# Nanobody contacts on an ATP synthase delta/epsilon domain protein

The target's only tryptophan sat on a strand at the modelled binding site, alongside a histidine, hydrophobic side chains and several lysines. The target was an ATP synthase F1 complex delta/epsilon subunit N-terminal domain-containing protein from unclassified Candidatus Margulisiibacteriota, and the binder was a nanobody. All structures and binding effects here were computed, not measured.

Target sequence: MSQKLQCKIWSLKEKLFEGEIDSITYPNIDLGPTTILKDHIATVGLIKKGKLKYQANDELQSLEVSKGIIHVEKNQVVVLLMPS

Starting nanobody: QVQLVETGGGLVQAGGSLRLSCAASGRSIRVGIFAWFRQAPGTEREFVALIQRSGKTDYADSVKGRFVISRDNDKNMAYLQMNSLKSEDTAIYYCGAIIYVYGDNPADDEYDFYWGQGTQVTVSS

Computed backbone of the complex, before any changes:
């Protein structure tokens, strides 16, 4: 059985979040709002200005972002956020 | 243990060129993106350039056309060729990377972001 998504969100200063999530939605530079759920295939996405949203502990968290990159593989999500 | 080490910093005159290298080392690793960042005294760390494993690149506007990022996937190395240097480029340059670390069992695999220690670039006028 596959495990839940494990997520790490970094800024250039610090880790902003680490924990299990049910979903993450990011503003993909090419596709617009893009949602990652468990068992998603491996992917790399560029994040444009917008809102990053993730569901953790039955609560929706939302961050304003300007630029970033997301890596997804084997139910692990790593986000690096940058100012533009 | 995963380690990123920057080399190639130094003193250079304005208009000159410098090439930075970043080596990712560790047992059983695969590097996703490499990125370069910089921090001048009294400022916040800023993005300079990134390169995906595919070779796709992105640059900050302030360096576009002057800096070229590249990588060698077999050696887990990234490079930053800095041309037409200006005094405003003076900073500590940091390599960063998203790295997948293979464990002894698949359940022990880990994906994370790592920084290097930085290398000083000083551009004199």
């Amino acid at each position: 059985m596959s495990q839940k998504l494990q997520c790490k969100i970094w800024s250039l200063k610090e880790k902003l979040f680490e924990g299990e999530i049910d979903s993450i939605t990011y503003p993909n530079i090419d596709l617009g709002p893009t949602t990652i759920l468990k068992d998603h295939i491996a992917t790399v996405g560029l994040i444009k200005k917008g809102k990053l949203k993730y569901q953790a502990n039955d609560e929706l968290q939302s961050l304003e972002v300007s630029k970033g990159i997301i890596h997804v593989e084997k139910n692990q999500v790593v986000v690096l956020l940058m100012p533009s | 243990q995963v380690q990123l080490v920057e080399t190639g910093g130094g003193l250079v005159q304005a208009g000159g060129s410098l090439r930075l290298s970043c080596a990712a080392s560790g047992r059983s690793i695969r590097v996703g993106i490499f990125a370069w960042f910089r921090q001048a005294p009294g400022t916040e760390r800023e993005f300079v350039a990134l390169i995906q494993r595919s070779g796709k690149t992105d640059y900050a506007d302030s360096v576009k056309g002057r800096f070229v990022i590249s990588r060698d996937n077999d050696k887990n190395m990234a490079y930053l060729q800095m041309n037409s240097l200006k005094s405003e480029d003076t900073a500590i340059y940091y390599c960063g990377a998203i790295i997948y670390v293979y464990g002894d069992n698949p359940a022990d695999d880990e994906y994370d972001f790592y920084w290097g220690q930085g290398t000083q670039v000083t551009v004199s006028s």

Numbering runs sequentially along each chain, without an antibody scheme. Each mutant was compared with the parent sequence, meaning the best design up to that point.

## CDR1 and the acidic stretch of CDR3

D109H replaced a CDR3 aspartate that formed a salt bridge with target K74 and a backbone hydrogen bond to target Q76. The mutant was predicted to grip far less firmly than the parent sequence. Histidine only grazed Q76, and binder R30 ended up near the like-charged K74. Losing an acid beside that lysine probably contributed.

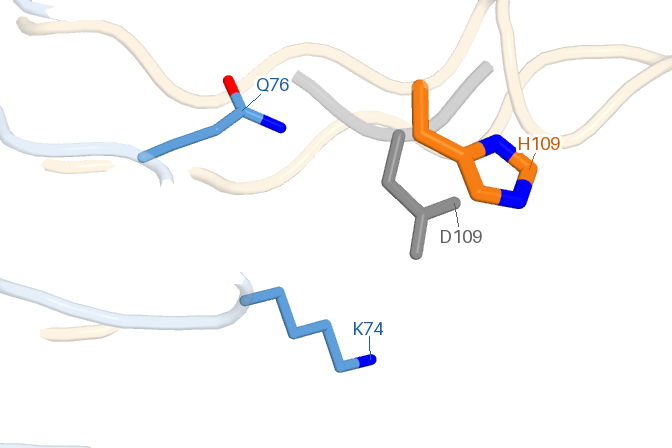
D109H near target K74 and Q76, with the old side chain gray, the new one orange and target residues blue. Only one of the repeated predictions is pictured each time, with dashes for its possible hydrogen bonds; the description keeps to bonds found in a majority of the models.

I33Q changed a CDR1 isoleucine that rested on target I69 and H71 and hydrogen-bonded to H71 through the backbone. Predicted binding worsened sharply. Glutamine touched both residues, hydrogen-bonded to H71 and reached target V44, but a longer, polar side chain likely suited this largely hydrophobic patch poorly.

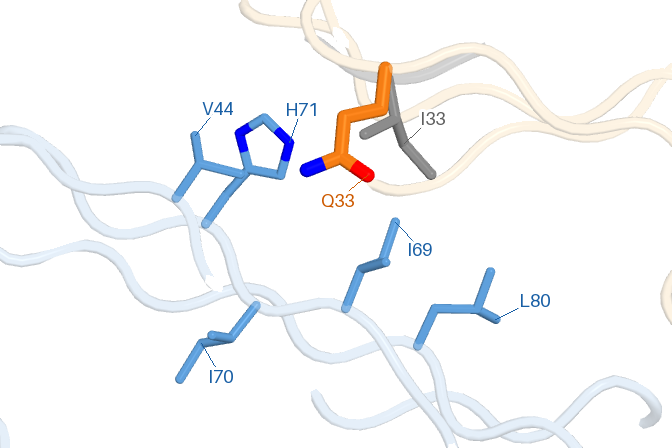
I33Q with target V44, I69 and H71.

G32T added a side chain where a CDR1 glycine had barely met target H71. The model showed a large loss in affinity. Threonine packed against H71 and hydrogen-bonded to it, while binder Y111 lost contact with target E73. The loop may have needed glycine's small size or backbone freedom.

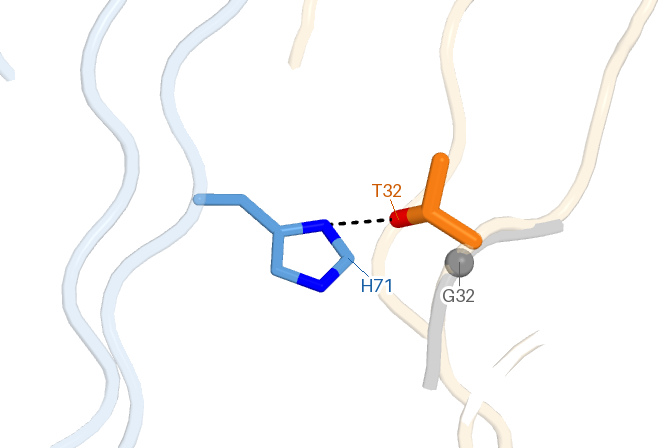
G32T beside target H71.

D112W replaced a CDR3 aspartate that lay against target K8, paired with its charge and hydrogen-bonded to target W10. Severe impairment of binding was predicted. Tryptophan packed on both residues but made neither polar bond, and binder D58 lost its salt bridge with target K67. Bulk was apparently a poor substitute for those interactions.

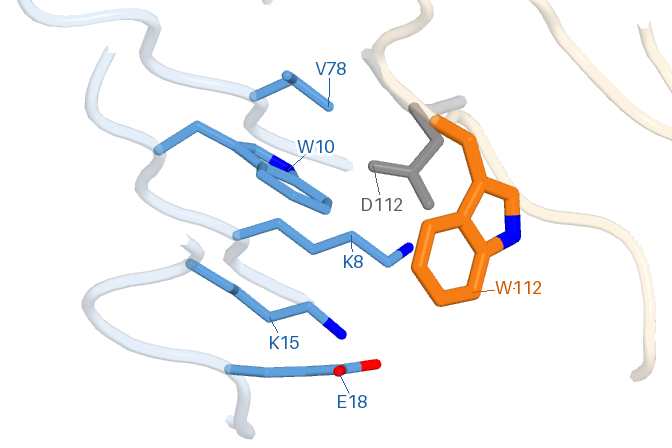
D112W with target K8, W10 and K15.

G32S revisited the glycine at the edge of target H71. This binder was expected to hold the target less firmly than the parent sequence. Serine made the same contacts with H71 as threonine, at a smaller cost, consistent with a position that had little room for a side chain.

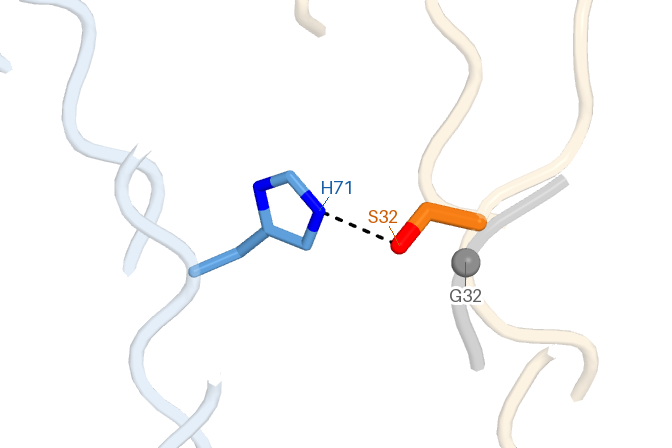
G32S beside target H71.

E110K reversed the charge of a CDR3 glutamate that formed a salt bridge with target K8. Computed binding worsened. The lysine hardly touched target K8 or Q76, and binder D109 lost its pairing with target K74. A positive charge was probably unwelcome near these lysines.

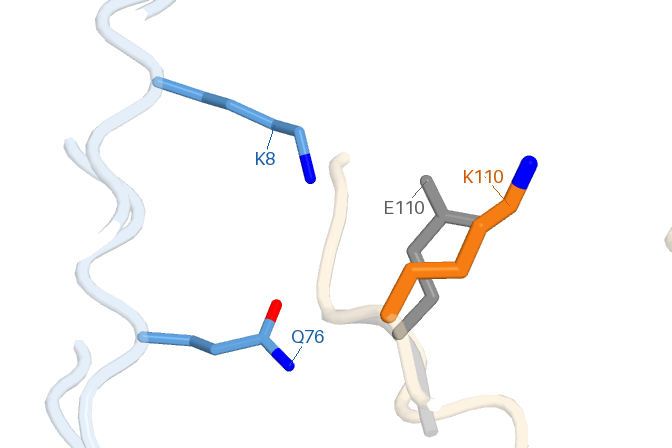
E110K near target K8 and Q76.

I33V shortened the isoleucine lying on target I69 and H71. The model showed a gain in affinity, and this mutant became the parent sequence. Valine kept the same packing and backbone hydrogen bond, so the contacts did not explain the gain. A smaller hydrophobic group may simply have fitted more easily.

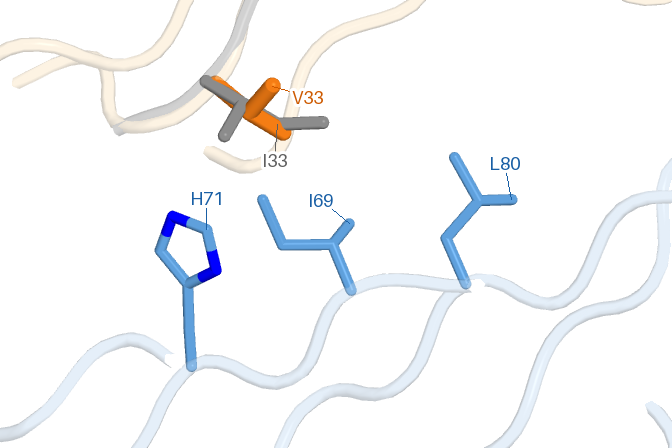
I33V with target I69, H71 and L80.

## CDR3, CDR2 and CDR1 around target I69 and H71

I98T and A107P were made together in CDR3, where I98 had packed on target H71 and V78 and A107 had no lasting target contact. The predicted result was strong impairment. Threonine kept that packing and hydrogen-bonded to H71, proline stayed clear of the target, and binder V33 lost its backbone bond to H71. Either added polarity or a stiffened loop could have been responsible.

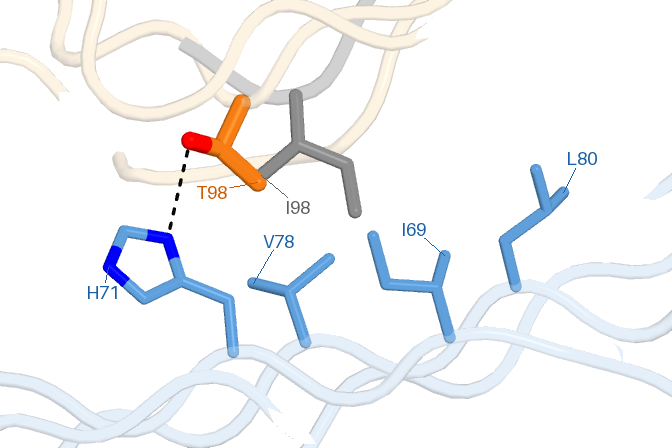
I98T with target I69, H71, V78 and L80.

I98H and D109N replaced the isoleucine on target H71 and V78 and the aspartate bonded to target K74 and Q76. The modelled grip was much weaker. Histidine retained the packing, but asparagine only brushed Q76, and binder V33 again lost its bond to H71. The result resembled that of D109H, although neither swap was isolated.

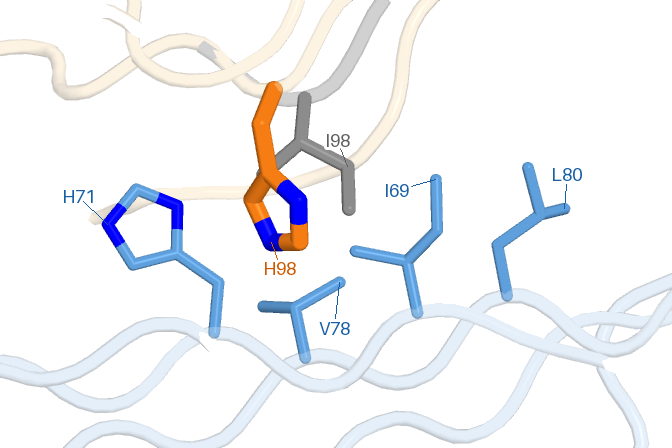
I98H with target I69, H71, V78 and L80.

Q52M replaced a CDR2 glutamine that sat against target V44 and I69. Predicted binding fell steeply. Methionine kept V44 but traded I69 for target L46. Binder K56 gained a salt bridge with target D30, while binder V33 lost its backbone bond to H71. The contacts gave no clear reason for so large a drop.

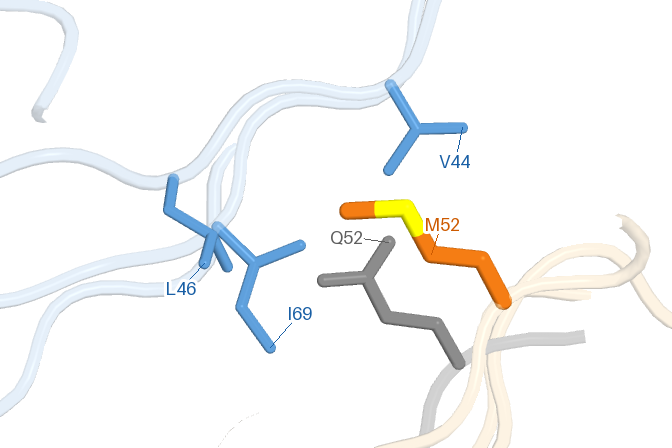
Q52M with target V44, L46 and I69.

L50I altered a CDR2 leucine that only skimmed target M82. The computed affinity was far below that of the parent sequence. Isoleucine packed on target I69 and no contacts were lost elsewhere, leaving the result unexplained. Branching next to the backbone may have fitted badly.

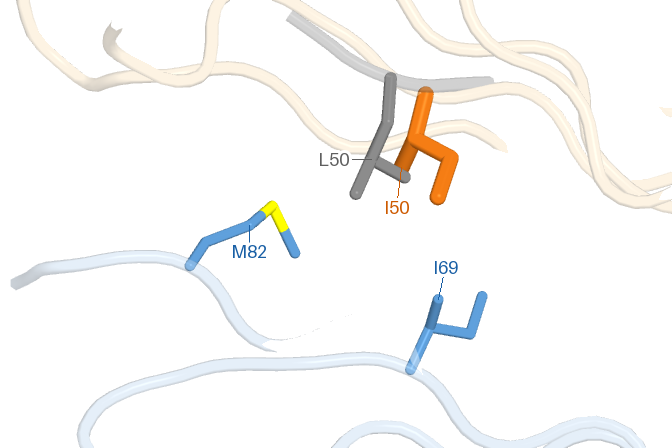
L50I with target I69 and M82.

V33R put arginine in place of the valine on target I69 and H71. Binding was predicted to be heavily impaired. The mutant could not be placed on the target with confidence, so its contacts were unknown. As with glutamine, a long, polar side chain probably suited this spot poorly.

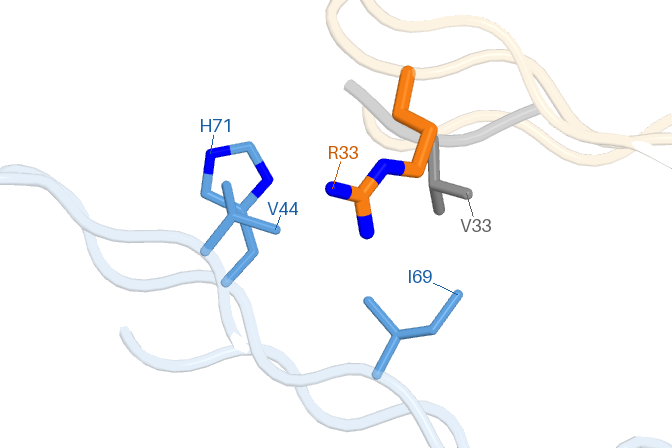
V33R with target V44, I69 and H71.

## CDR2 and the CDR3 segment along target K8 and Q76

Q52M was combined with Y111L. The glutamine had touched target V44 and I69, while the CDR3 tyrosine had packed on target H71, E73, Q76 and V78 and made backbone hydrogen bonds to K8 and Q76. The pair yielded a firmer predicted grip and was carried forward, with V33, as the parent sequence.

Leucine kept both backbone bonds and all the packing except that on E73, and methionine lay across target V44, G45 and L46. Binder L50, K56 and D58 gained contacts with target I69, D30 and L46, respectively, while V33 left H71. Since Q52M alone had fared badly, Y111L made the difference in that background, perhaps by easing crowding near H71. It was never tried alone.

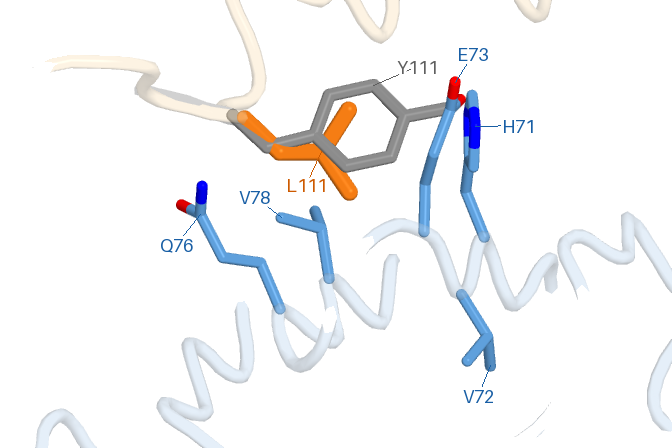
Y111L with target H71, E73, Q76 and V78.

E110V removed the glutamate paired with target K8. Predicted binding held about level, and the parent sequence was kept. Valine made only glancing contact with target K8 and Q76. The salt bridge thus seemed dispensable here, suggesting that E110K had suffered mainly from its positive charge.

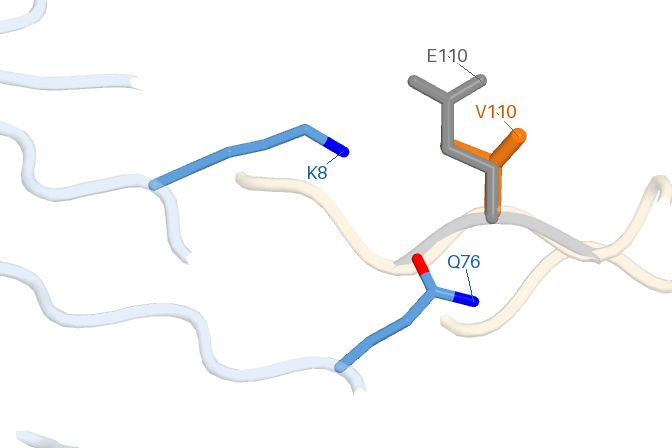
E110V near target K8 and Q76.

Y102N and L111F changed a CDR3 tyrosine that grazed target K74 and the leucine on target H71, Q76 and V78. The model showed a large loss in affinity. Asparagine remained at the fringe of K74. Phenylalanine reached target E73, but both it and binder D109 lacked the parent's backbone bonds to Q76. The ring may have displaced the loop, though Y102N could also have contributed.

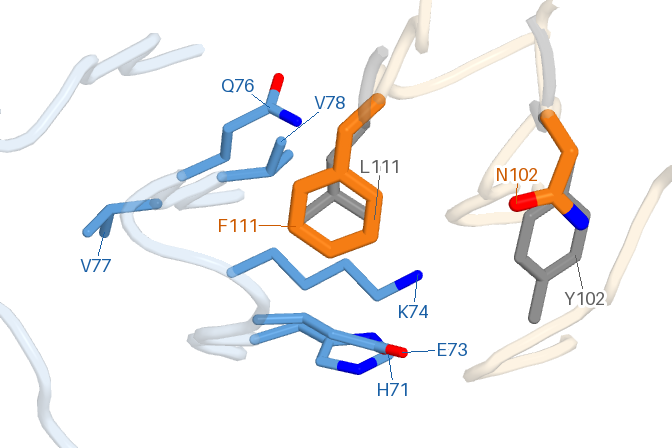
L111F and Y102N with target H71, E73, K74, Q76 and V78.

D109Q and D112W replaced two aspartates. In this parent sequence D109 made only its backbone bond to target Q76, while D112 bonded to target K8 and W10. Impaired binding was predicted. Glutamine kept the backbone bond, but tryptophan again gave up the polar bonds, and binder F113 lost contact with W10. This echoed D112W alone, without clearing D109Q.

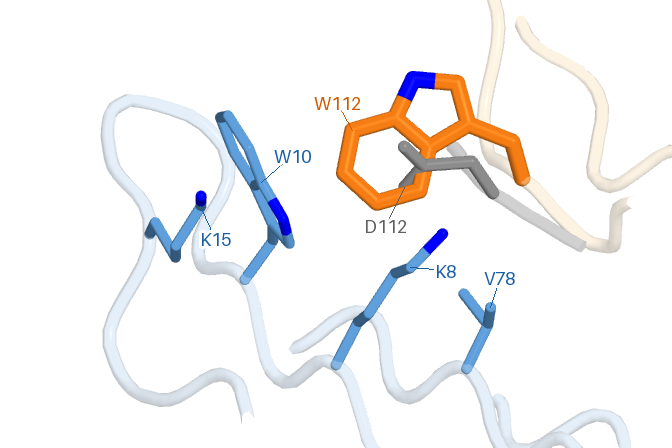
D112W with target K8, W10 and K15.

## The whole interface

The best design carried I33V, Q52M and Y111L. It was predicted to bind far better than the starting nanobody, with a confidently modelled interface.

Final nanobody: QVQLVETGGGLVQAGGSLRLSCAASGRSIRVGVFAWFRQAPGTEREFVALIMRSGKTDYADSVKGRFVISRDNDKNMAYLQMNSLKSEDTAIYYCGAIIYVYGDNPADDELDFYWGQGTQVTVSS

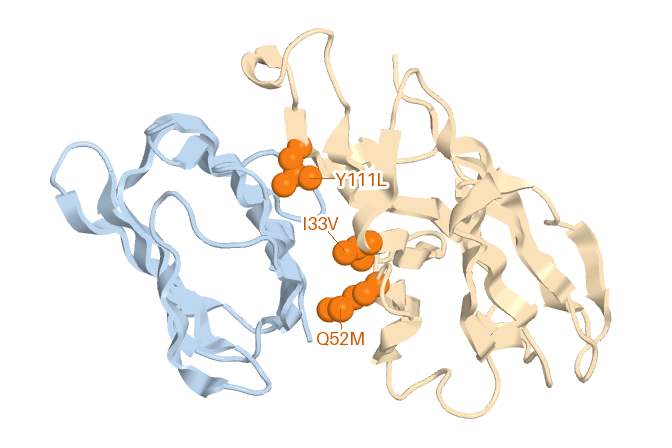
The final complex, with the target pale blue, the binder pale orange and side chains that differ from the start as orange spheres.

The predictions favored compact hydrophobic side chains over target I69, H71 and V78: valine at binder position 33, isoleucine at 98 and leucine at 111, with backbone bonds from 111 to target K8 and Q76. G32 and L50 were best left alone, and M52 was favored only alongside L111. Binder F37, F47, F113 and W115, never varied, covered target W10, L12, L80 and M82.

Around that core, the predictions favored aspartate at binder position 112, facing target K8 and W10, and at 109, near target Q76. Position 110 accepted glutamate or valine. Swaps to avoid included lysine at 110, tryptophan at 112 and long polar residues at 33. A new side-chain hydrogen bond to target H71 never came with better predicted binding.